# Mutating a nanobody against a putative antitoxin from Taylorella asinigenitalis

The target antitoxin sequence: MSKFAKYRRFDMSDFIETEEDVVDYLNNALNENDVSFLAHALGVIAKSKGMTEISKKSGLSREALYKALREGAEPRFSTIASVLSALGFKISLNRVS

The starting nanobody, numbered sequentially along its chain: QVQLQESGGGLVQAGGSLRLSCAASGSLSSRYLMGWYRQAPGKQRELVAVILDRSTYYADSVKGRFTISRDNAKNTVYLQMDSLRPEDTAVYYCNAQSQFSSREEYWGQGTQVTVSS

The two are predicted to dock like this:
């Protein structure tokens, strides 16, 4: 297939409009039990909300956010926690029955 | 891993309706954004509709005429196409795309839809 004949991939950030959408998307990522999926999902959400605002609230530079939340990244838990807090979330544990 | 098989294409008169089905092998998990794309002769493949959970998105050219839906119990995604026009003539492809990786994507073989005037 020629490179010039490729379709345009749907951008997930166009789906994320409401707070319920954000919660659903993050829960989908968490259910995969893969830190890189969570990092990617946070990147999509941060892009949708505005990287400047997330940078201010998390205390991370915009550059640090882009690096930590790129596809395939495995950021430190402290970075994940800071971004979640900036988005208004808290981390809690539920016991699996 | 995931295999997709479309059905329901065919020849239909303008103004008519068709319902496409896309059966998936294995369990459709919430990981995948499911969608329909189409490619007319001599044109690029274009997005028609996508669905994730209960959220949907439609290309402007099909809004109000096409409806995407999902039946998780049957591992099947549908595209209901109403008020069909000759410009809807294309091969329609089912697509499963990971929400979390640009590299994990699956395509069906395609089903022909032909709308006669």
């Amino acid at each position: 297939m020629s490179k010039f004949a490729k379709y345009r991939r749907f951008d997930m950030s166009d789906f994320i409009e409401t707070e319920e959408d954000v919660v659903d998307y993050l829960n989908n990522a968490l259910n995969e039990n893969d830190v890189s999926f969570l990092a990617h999902a946070l990147g999509v959400i941060a892009k949708s909300k505005g990287m400047t605002e997330i940078s201010k609230k998390s205390g991370l530079s915009r550059e640090a956010l882009y690096k930590a939340l790129r596809e395939g990244a495995e950021p430190r838990f402290s970075t994940i926690a800071s971004v979640l807090s900036a988005l208004g979330f808290k981390i809690s544990l539920n016991r699996v029955s | 891993q995931v295999q997709l098989q479309e059905s329901g294409g065919g020849l239909v008169q303008a103004g008519g309706s068709l319902r496409l089905s896309c059966a998936a092998s294995g369990s459709l998990s919430s990981r995948y954004l499911m969608g329909w794309y189409r490619q007319a002769p001599g044109k690029q493949r274009e997005l028609v509709a996508v669905i994730l959970d209960r959220s949907t998105y439609y290309a402007d050219s099909v809004k109000g005429r096409f409806t995407i839906s999902r039946d998780n119990a049957k591992n099947t995604v549908y595209l209901q196409m109403d008020s069909l026009r000759p410009e809807d003539t294309a091969v329609y492809y089912c697509n499963a795309q990971s929400q979390f990786s640009s590299r994990e994507e699956y395509w069906g073989q395609g089903t022909q839809v032909t709308v006669s005037s």

All structures here were predicted, and every binding outcome was computed from them rather than measured.

## Mutant 1

From what the model said, alanine in place of Gln97 and serine in place of Phe100, both in the nanobody's CDR3, likely diminished binding. Gln97 had rested against target Arg9, and Phe100 among the target's helical Tyr25, Asn28, Ala29, Glu32, Phe37, His40 and Ala41. The mutant could not be placed reliably, but such small side chains presumably left space unfilled.

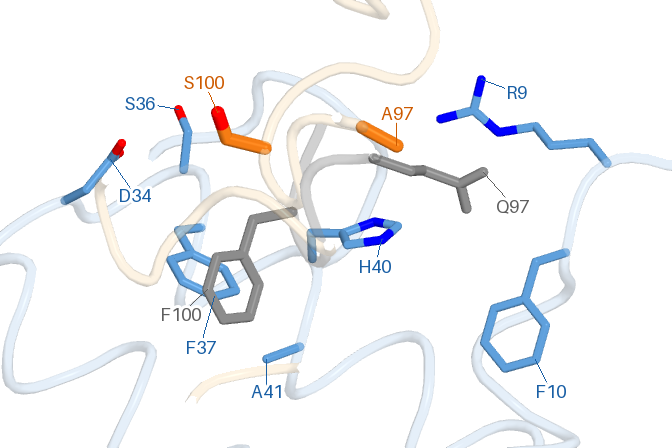
Ser100 and Ala97 near target Arg9, Phe37 and His40, with old side chains gray, new ones orange and target residues blue. Dashes in these pictures mark polar contacts in a single prediction; the text goes by what most predictions agree on, which may be fewer bonds.

## Mutant 2

With tyrosine in place of Arg31 and Gln99, and phenylalanine in place of Ser55, the predicted interaction lost much strength against the starting design. In CDR1, Arg31 had formed a salt bridge with target Glu32, which tyrosine cannot do. Ser55 had touched target Phe15, and Gln99 target Met12 and Tyr25. No dependable pose showed where the rings went.

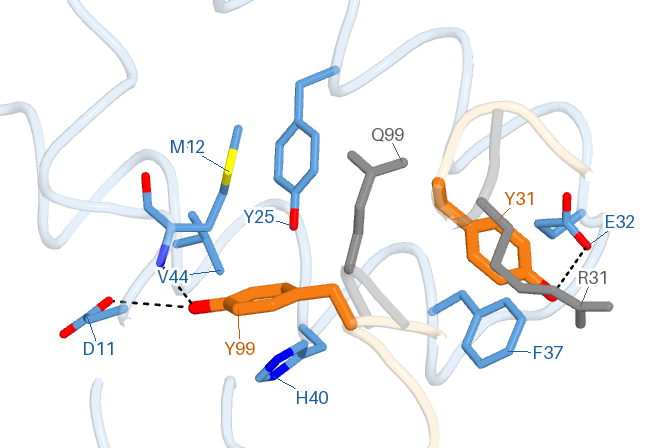
Tyr99 and Tyr31 with target Met12, Tyr25, Glu32 and Phe37.

## Mutant 3

According to the prediction, a mutant with phenylalanine in place of Gln99 and asparagine in place of Ser102 bound worse than the starting design. Gln99 had made backbone hydrogen bonds with target Tyr25 and His40, and Ser102 with target Arg9 and Glu71. Larger side chains may have disturbed this arrangement, though the new pose was uncertain.

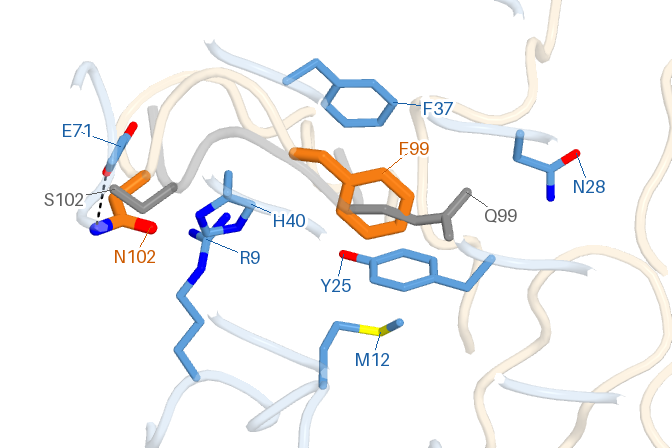
Phe99 and Asn102 with target Met12, Tyr25, His40 and Glu71.

## Mutant 4

Asparagine in place of Asp53, threonine in place of Ser102 and lysine in place of Arg103 were likely a wash for binding. Asn53 removed a negative charge near target Asp24 but lost a hydrogen bond to target Asn28. Thr102, retaining a hydroxyl, still bonded to target Glu71, which Lys103 only grazed, as arginine had. The starting design stayed.

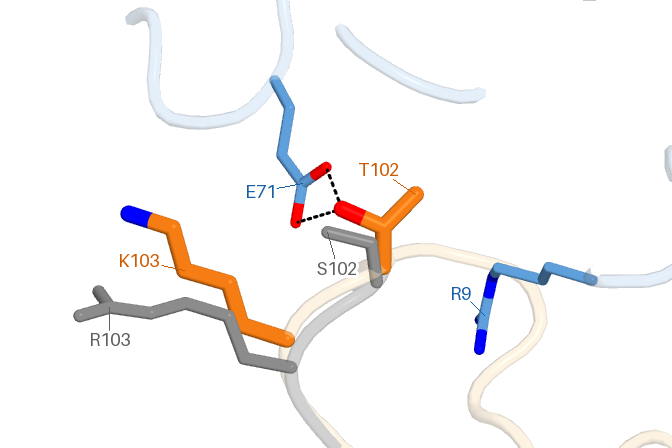
Thr102 and Lys103 with target Arg9 and Glu71.

## Mutant 5

The model suggested that histidine in place of Arg31 and tyrosine in place of Phe100 weakened binding. Histidine, shorter and mostly uncharged, was probably a poor partner for target Glu32, while tyrosine added a hydroxyl to a closely surrounded ring. Without a trustworthy pose, neither explanation could be checked.

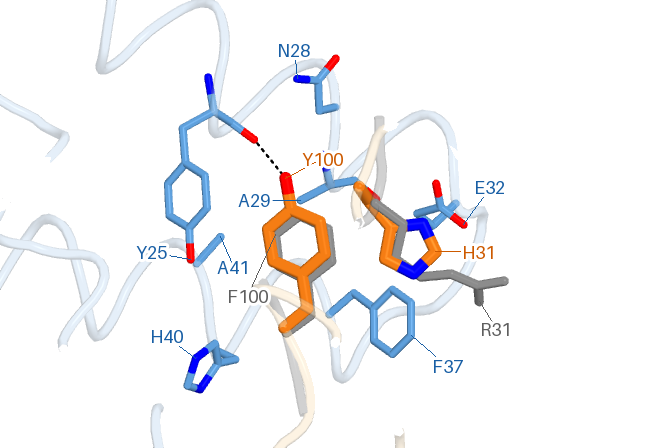
Tyr100 and His31 with target Tyr25, Glu32 and Phe37.

## Mutant 6

With alanine in place of Leu33 in CDR1 and serine in place of Tyr57 in CDR2, the predicted interaction gained strength over the starting design. Leu33 had touched target Phe10, Met12 and Phe15, and Tyr57 both phenylalanines. Ala33 kept only Phe10, and Ser57 only Phe15.

Although some neighboring contacts disappeared, the nanobody's framework made new hydrogen bonds: Tyr37 to the backbone of target Phe10, and Leu47 backbone to backbone with target Arg8. Removing bulk may have let this target loop settle against the framework. Both mutations were carried forward.

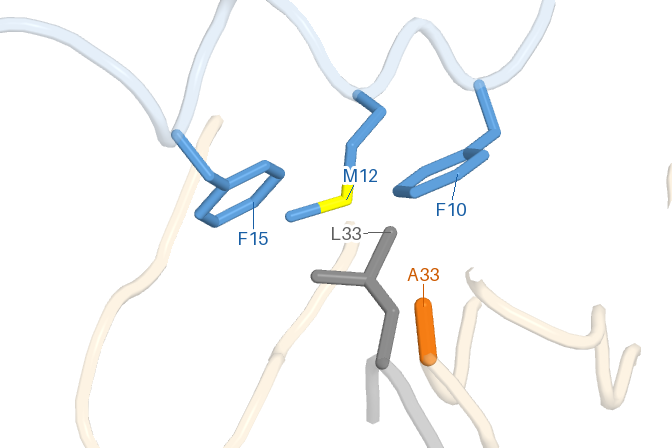
Ala33 with target Phe10, Met12 and Phe15.

## Mutant 7

A mutant with arginine in place of Gln99, histidine in place of Ser102 and aspartate in place of Glu104 was predicted to bind better than the best design so far. Arg99's long chain preserved the packing against target Met12 and Tyr25. His102 gave up serine's side-chain hydrogen bond to target Glu71, kept the backbone one, and laid its ring against Glu71 and target His40. Asp104 made no lasting contact. The added packing may have helped, but no mutation was isolated, and all three were kept.

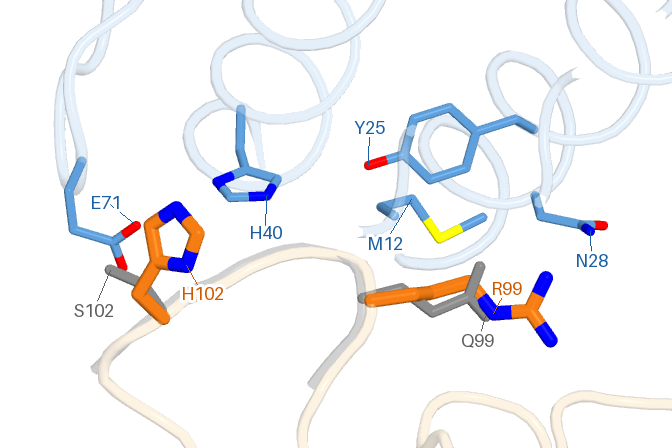
Arg99 and His102 with target Met12, Tyr25, His40 and Glu71.

## Mutant 8

Asparagine in place of Arg54 and tyrosine in place of Arg103 likely left binding unchanged. Position 54 in CDR2 had no persistent target contact either way, and Tyr103 lay against target Glu71 as arginine had, suggesting that positive charge was dispensable there. Neither mutation was adopted.

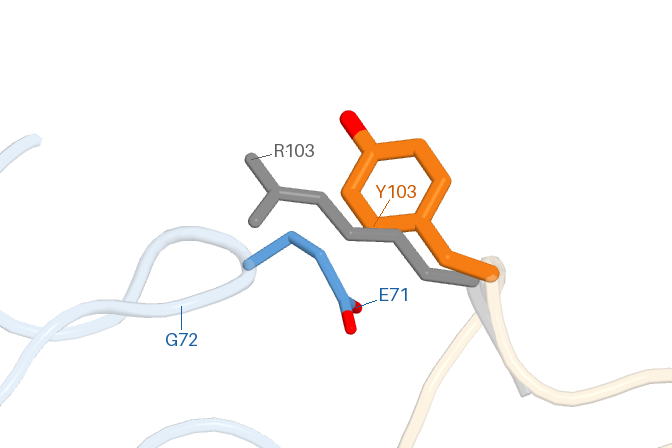
Tyr103 with target Glu71 and Gly72.

## Mutant 9

From what the model said, alanine in place of Ser57 and tryptophan in place of Phe100 likely diminished binding greatly. Ala57 scarcely reached target Phe15. Trp100 touched the same helical residues as phenylalanine, but nanobody Arg99 stopped packing against target Tyr25, and nanobody Arg103 against target Glu71. The larger ring may have displaced its CDR3 neighbors.

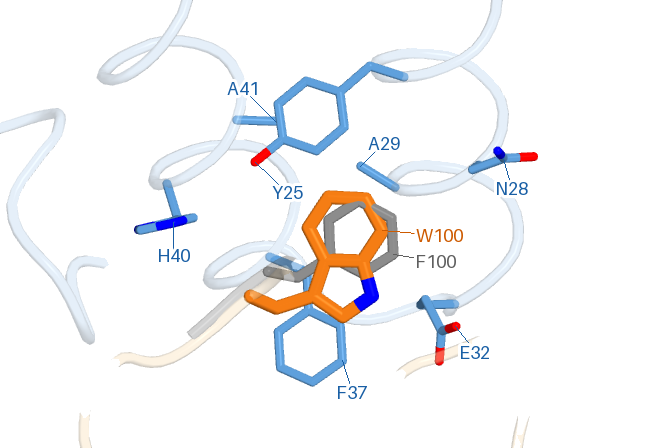
Trp100 among target Tyr25, Asn28, Ala29, Glu32 and Phe37.

## Mutant 10

With histidine in place of Arg31 and asparagine in place of Ser101, the modelled interaction was far weaker than that of the best design so far. His31 lost the salt bridge to target Glu32 and the packing against target Phe37. Asn101 lost serine's hydrogen bond to target Glu71. Both remained polar, but apparently lacked the geometry these acidic partners required.

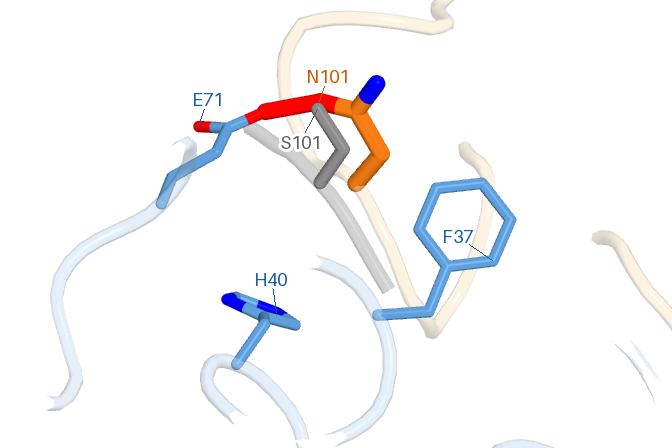
Asn101 with target Phe37, His40 and Glu71.

## Mutant 11

According to the prediction, a mutant with asparagine in place of Arg31 and methionine in place of Arg99 bound worse than the best design so far. Asn31 managed a hydrogen bond to target Glu32, without arginine's charge or its contact with target Phe37. Met99 kept target Met12 and the backbone bond to target Tyr25, but no longer packed against that tyrosine. Gains elsewhere evidently did not compensate.

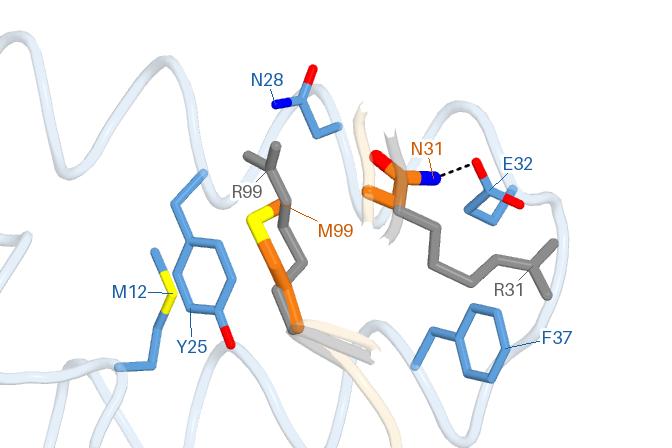
Met99 and Asn31 with target Met12, Tyr25, Glu32 and Phe37.

## Mutant 12

Valine in place of Leu52 and tyrosine in place of Arg99 were likely a large setback for binding. In CDR2, Val52 retained target Met12 and Phe15 and added target Phe10. Tyr99 lost the packing against target Tyr25, and nanobody Arg31 slipped off target Phe37. A rigid ring perhaps could not follow arginine's path, although valine may have contributed.

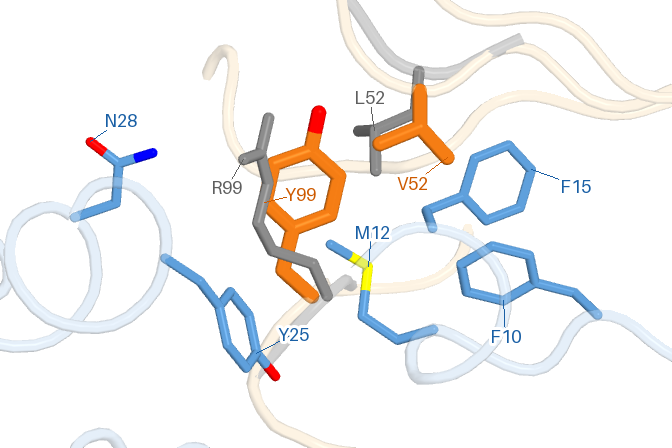
Tyr99 and Val52 with target Phe10, Met12, Phe15 and Tyr25.

## Mutant 13

The model indicated that glycine in place of Arg31 and threonine in place of Ser98 sharply reduced binding. Glycine had no side chain to offer target Glu32 or Phe37. Ser98 had only brushed target Phe10, but threonine's branch could have affected the shape of CDR3. The pose was too uncertain to tell.

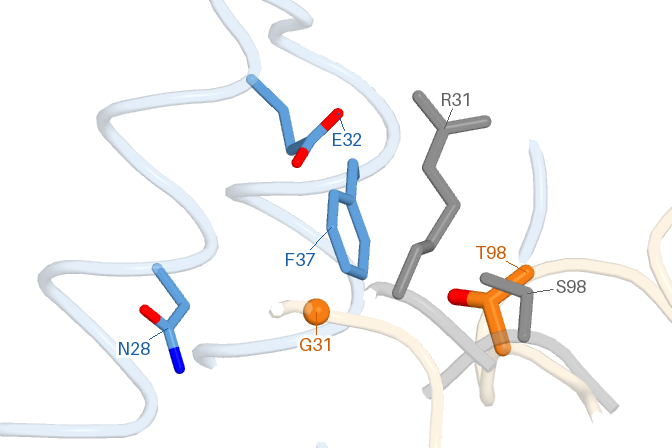
Gly31 and Thr98 with target Asn28, Glu32 and Phe37.

## Mutant 14

With leucine in place of Arg31, proline in place of Leu52 and methionine in place of Phe100, the computed interaction fell far below that of the best design so far. No reliable pose emerged. The mutations removed the charge facing target Glu32, the leucine covering target Met12 and Phe15, and the ring against the target's helices, and any of these losses could have mattered.

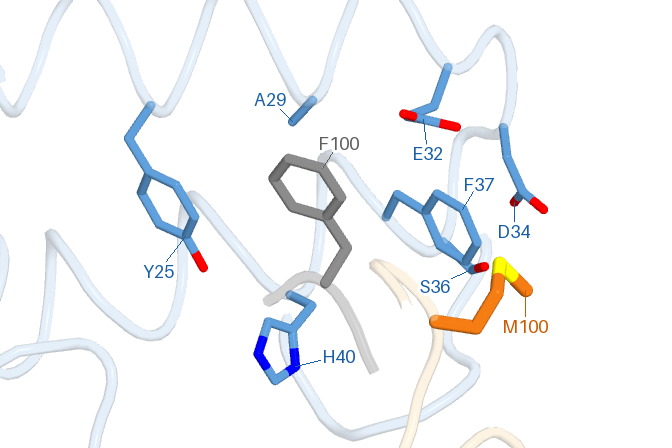
Met100 near target Tyr25, Ala29 and Phe37, with the mutant overlaid on the earlier design's pose.

## Mutant 15

A mutant with asparagine in place of Ser55 and tyrosine in place of Phe100 was predicted to bind worse than the best design so far. Asn55 still touched target Phe15. Tyr100 kept phenylalanine's contacts and added a hydrogen bond to the backbone of target Ala29, while nanobody Leu47 lost target Arg9. These contacts did not clearly explain the decline, though shedding water from a hydroxyl can cost more than its new bond returns.

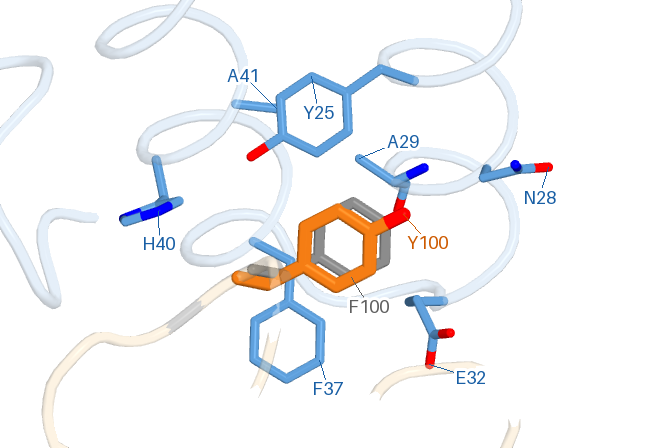
Tyr100 among target Tyr25, Ala29, Glu32 and Phe37.

## Mutant 16

Valine in place of Arg31 and isoleucine in place of Leu52 were likely a major setback for binding. Valine could not form the salt bridge with target Glu32. Isoleucine remained hydrophobic, but its earlier branching might have fitted target Met12 and Phe15 differently. The model could not place this mutant with confidence.

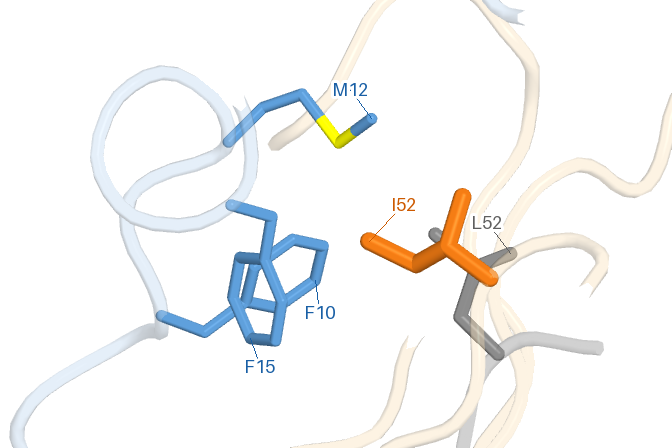
Ile52 with target Phe10, Met12 and Phe15.

## Mutant 17

From what the model said, methionine in place of Arg99 and glycine in place of Ser101 likely diminished binding. Met99 again failed to pack against target Tyr25. Gly101 exchanged serine's hydrogen bond to target Glu71 for a backbone bond to target His40, which nanobody His102 stopped packing against. Losing the hydroxyl may also have loosened the loop.

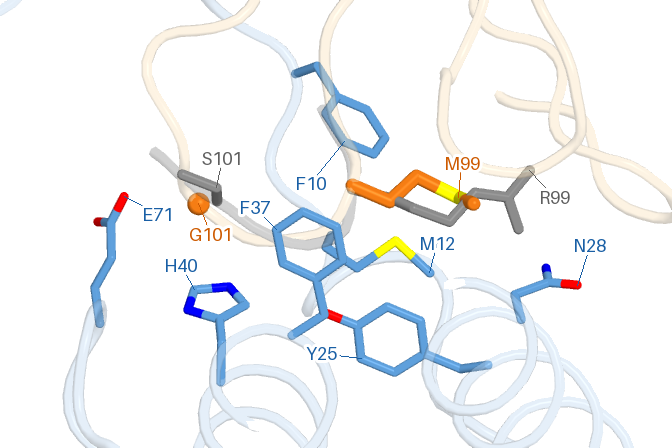
Met99 and Gly101 with target Met12, Tyr25, His40 and Glu71.

## Mutant 18

With arginine in place of Met34 and tyrosine in place of Arg103, the predicted interaction gained strength over the best design so far. Position 34 in CDR1 made no stable target contact before or after, and Tyr103 took over the packing against target Glu71. Nanobody Arg99 gained a backbone hydrogen bond to target His40. Since Tyr103 had appeared without benefit in mutant 8, Arg34 may have acted indirectly, though the contacts did not show how. Both mutations were carried forward.

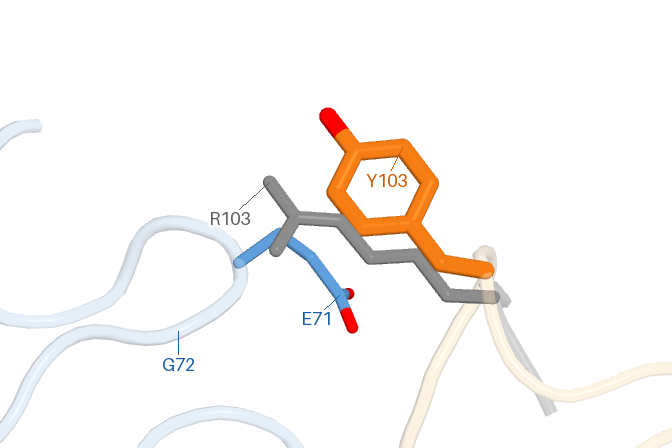
Tyr103 beside target Glu71 and Gly72.

## Mutant 19

According to the prediction, a mutant with leucine in place of Ser57, glutamine in place of Arg99 and glutamate in place of Tyr103 bound far worse than the best design so far. Gln99 kept arginine's contacts and added a hydrogen bond to target Asn28. Glu103 hardly touched target Glu71, plausibly through charge repulsion. Leu57 reached target Asp14 as well as Phe15, but framework Leu47 lost its hold on target Arg8 and Arg9. Renewed bulk at 57 may have undone the fit gained in mutant 6.

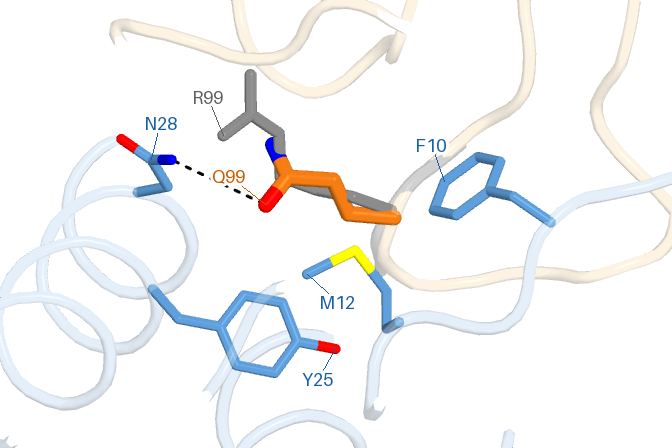
Gln99 with target Met12, Tyr25 and Asn28.

## What this target wants

Mutant 18 was the best overall, with a confidently modelled interface and far better predicted binding than the start. It carried Ala33, Arg34, Ser57, Arg99, His102, Tyr103 and Asp104.

Its sequence: QVQLQESGGGLVQAGGSLRLSCAASGSLSSRYARGWYRQAPGKQRELVAVILDRSTSYADSVKGRFTISRDNAKNTVYLQMDSLRPEDTAVYYCNAQSRFSHYDEYWGQGTQVTVSS

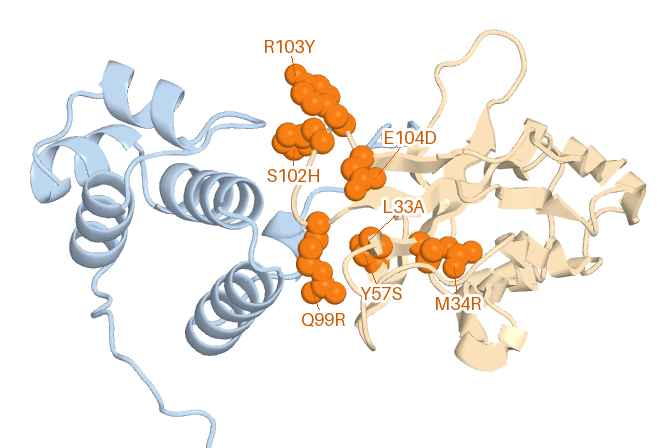
The final complex, with the target pale blue, the nanobody pale orange and the mutated side chains as orange spheres.

Because mutations always came in groups, individual preferences were inferences. Against the target's helices, the predictions favored phenylalanine at nanobody position 100, arginine at 31 for target Glu32 and Phe37, and a long chain at 99, preferably arginine, along target Met12 and Tyr25. Around target Glu71, they favored serine's hydroxyl at 101 and accommodated rings at 102 and 103.

At target Phe10 and Phe15, the predictions favored nanobody Val50 and Leu52 alongside a small alanine at 33 and serine at 57, apparently leaving room for framework Tyr37 and Leu47 to bond with the target's backbone. They disfavored mutants that replaced Arg31 or Phe100, put an aromatic ring or methionine at 99, or combined renewed bulk at 57 with negative charge at 103.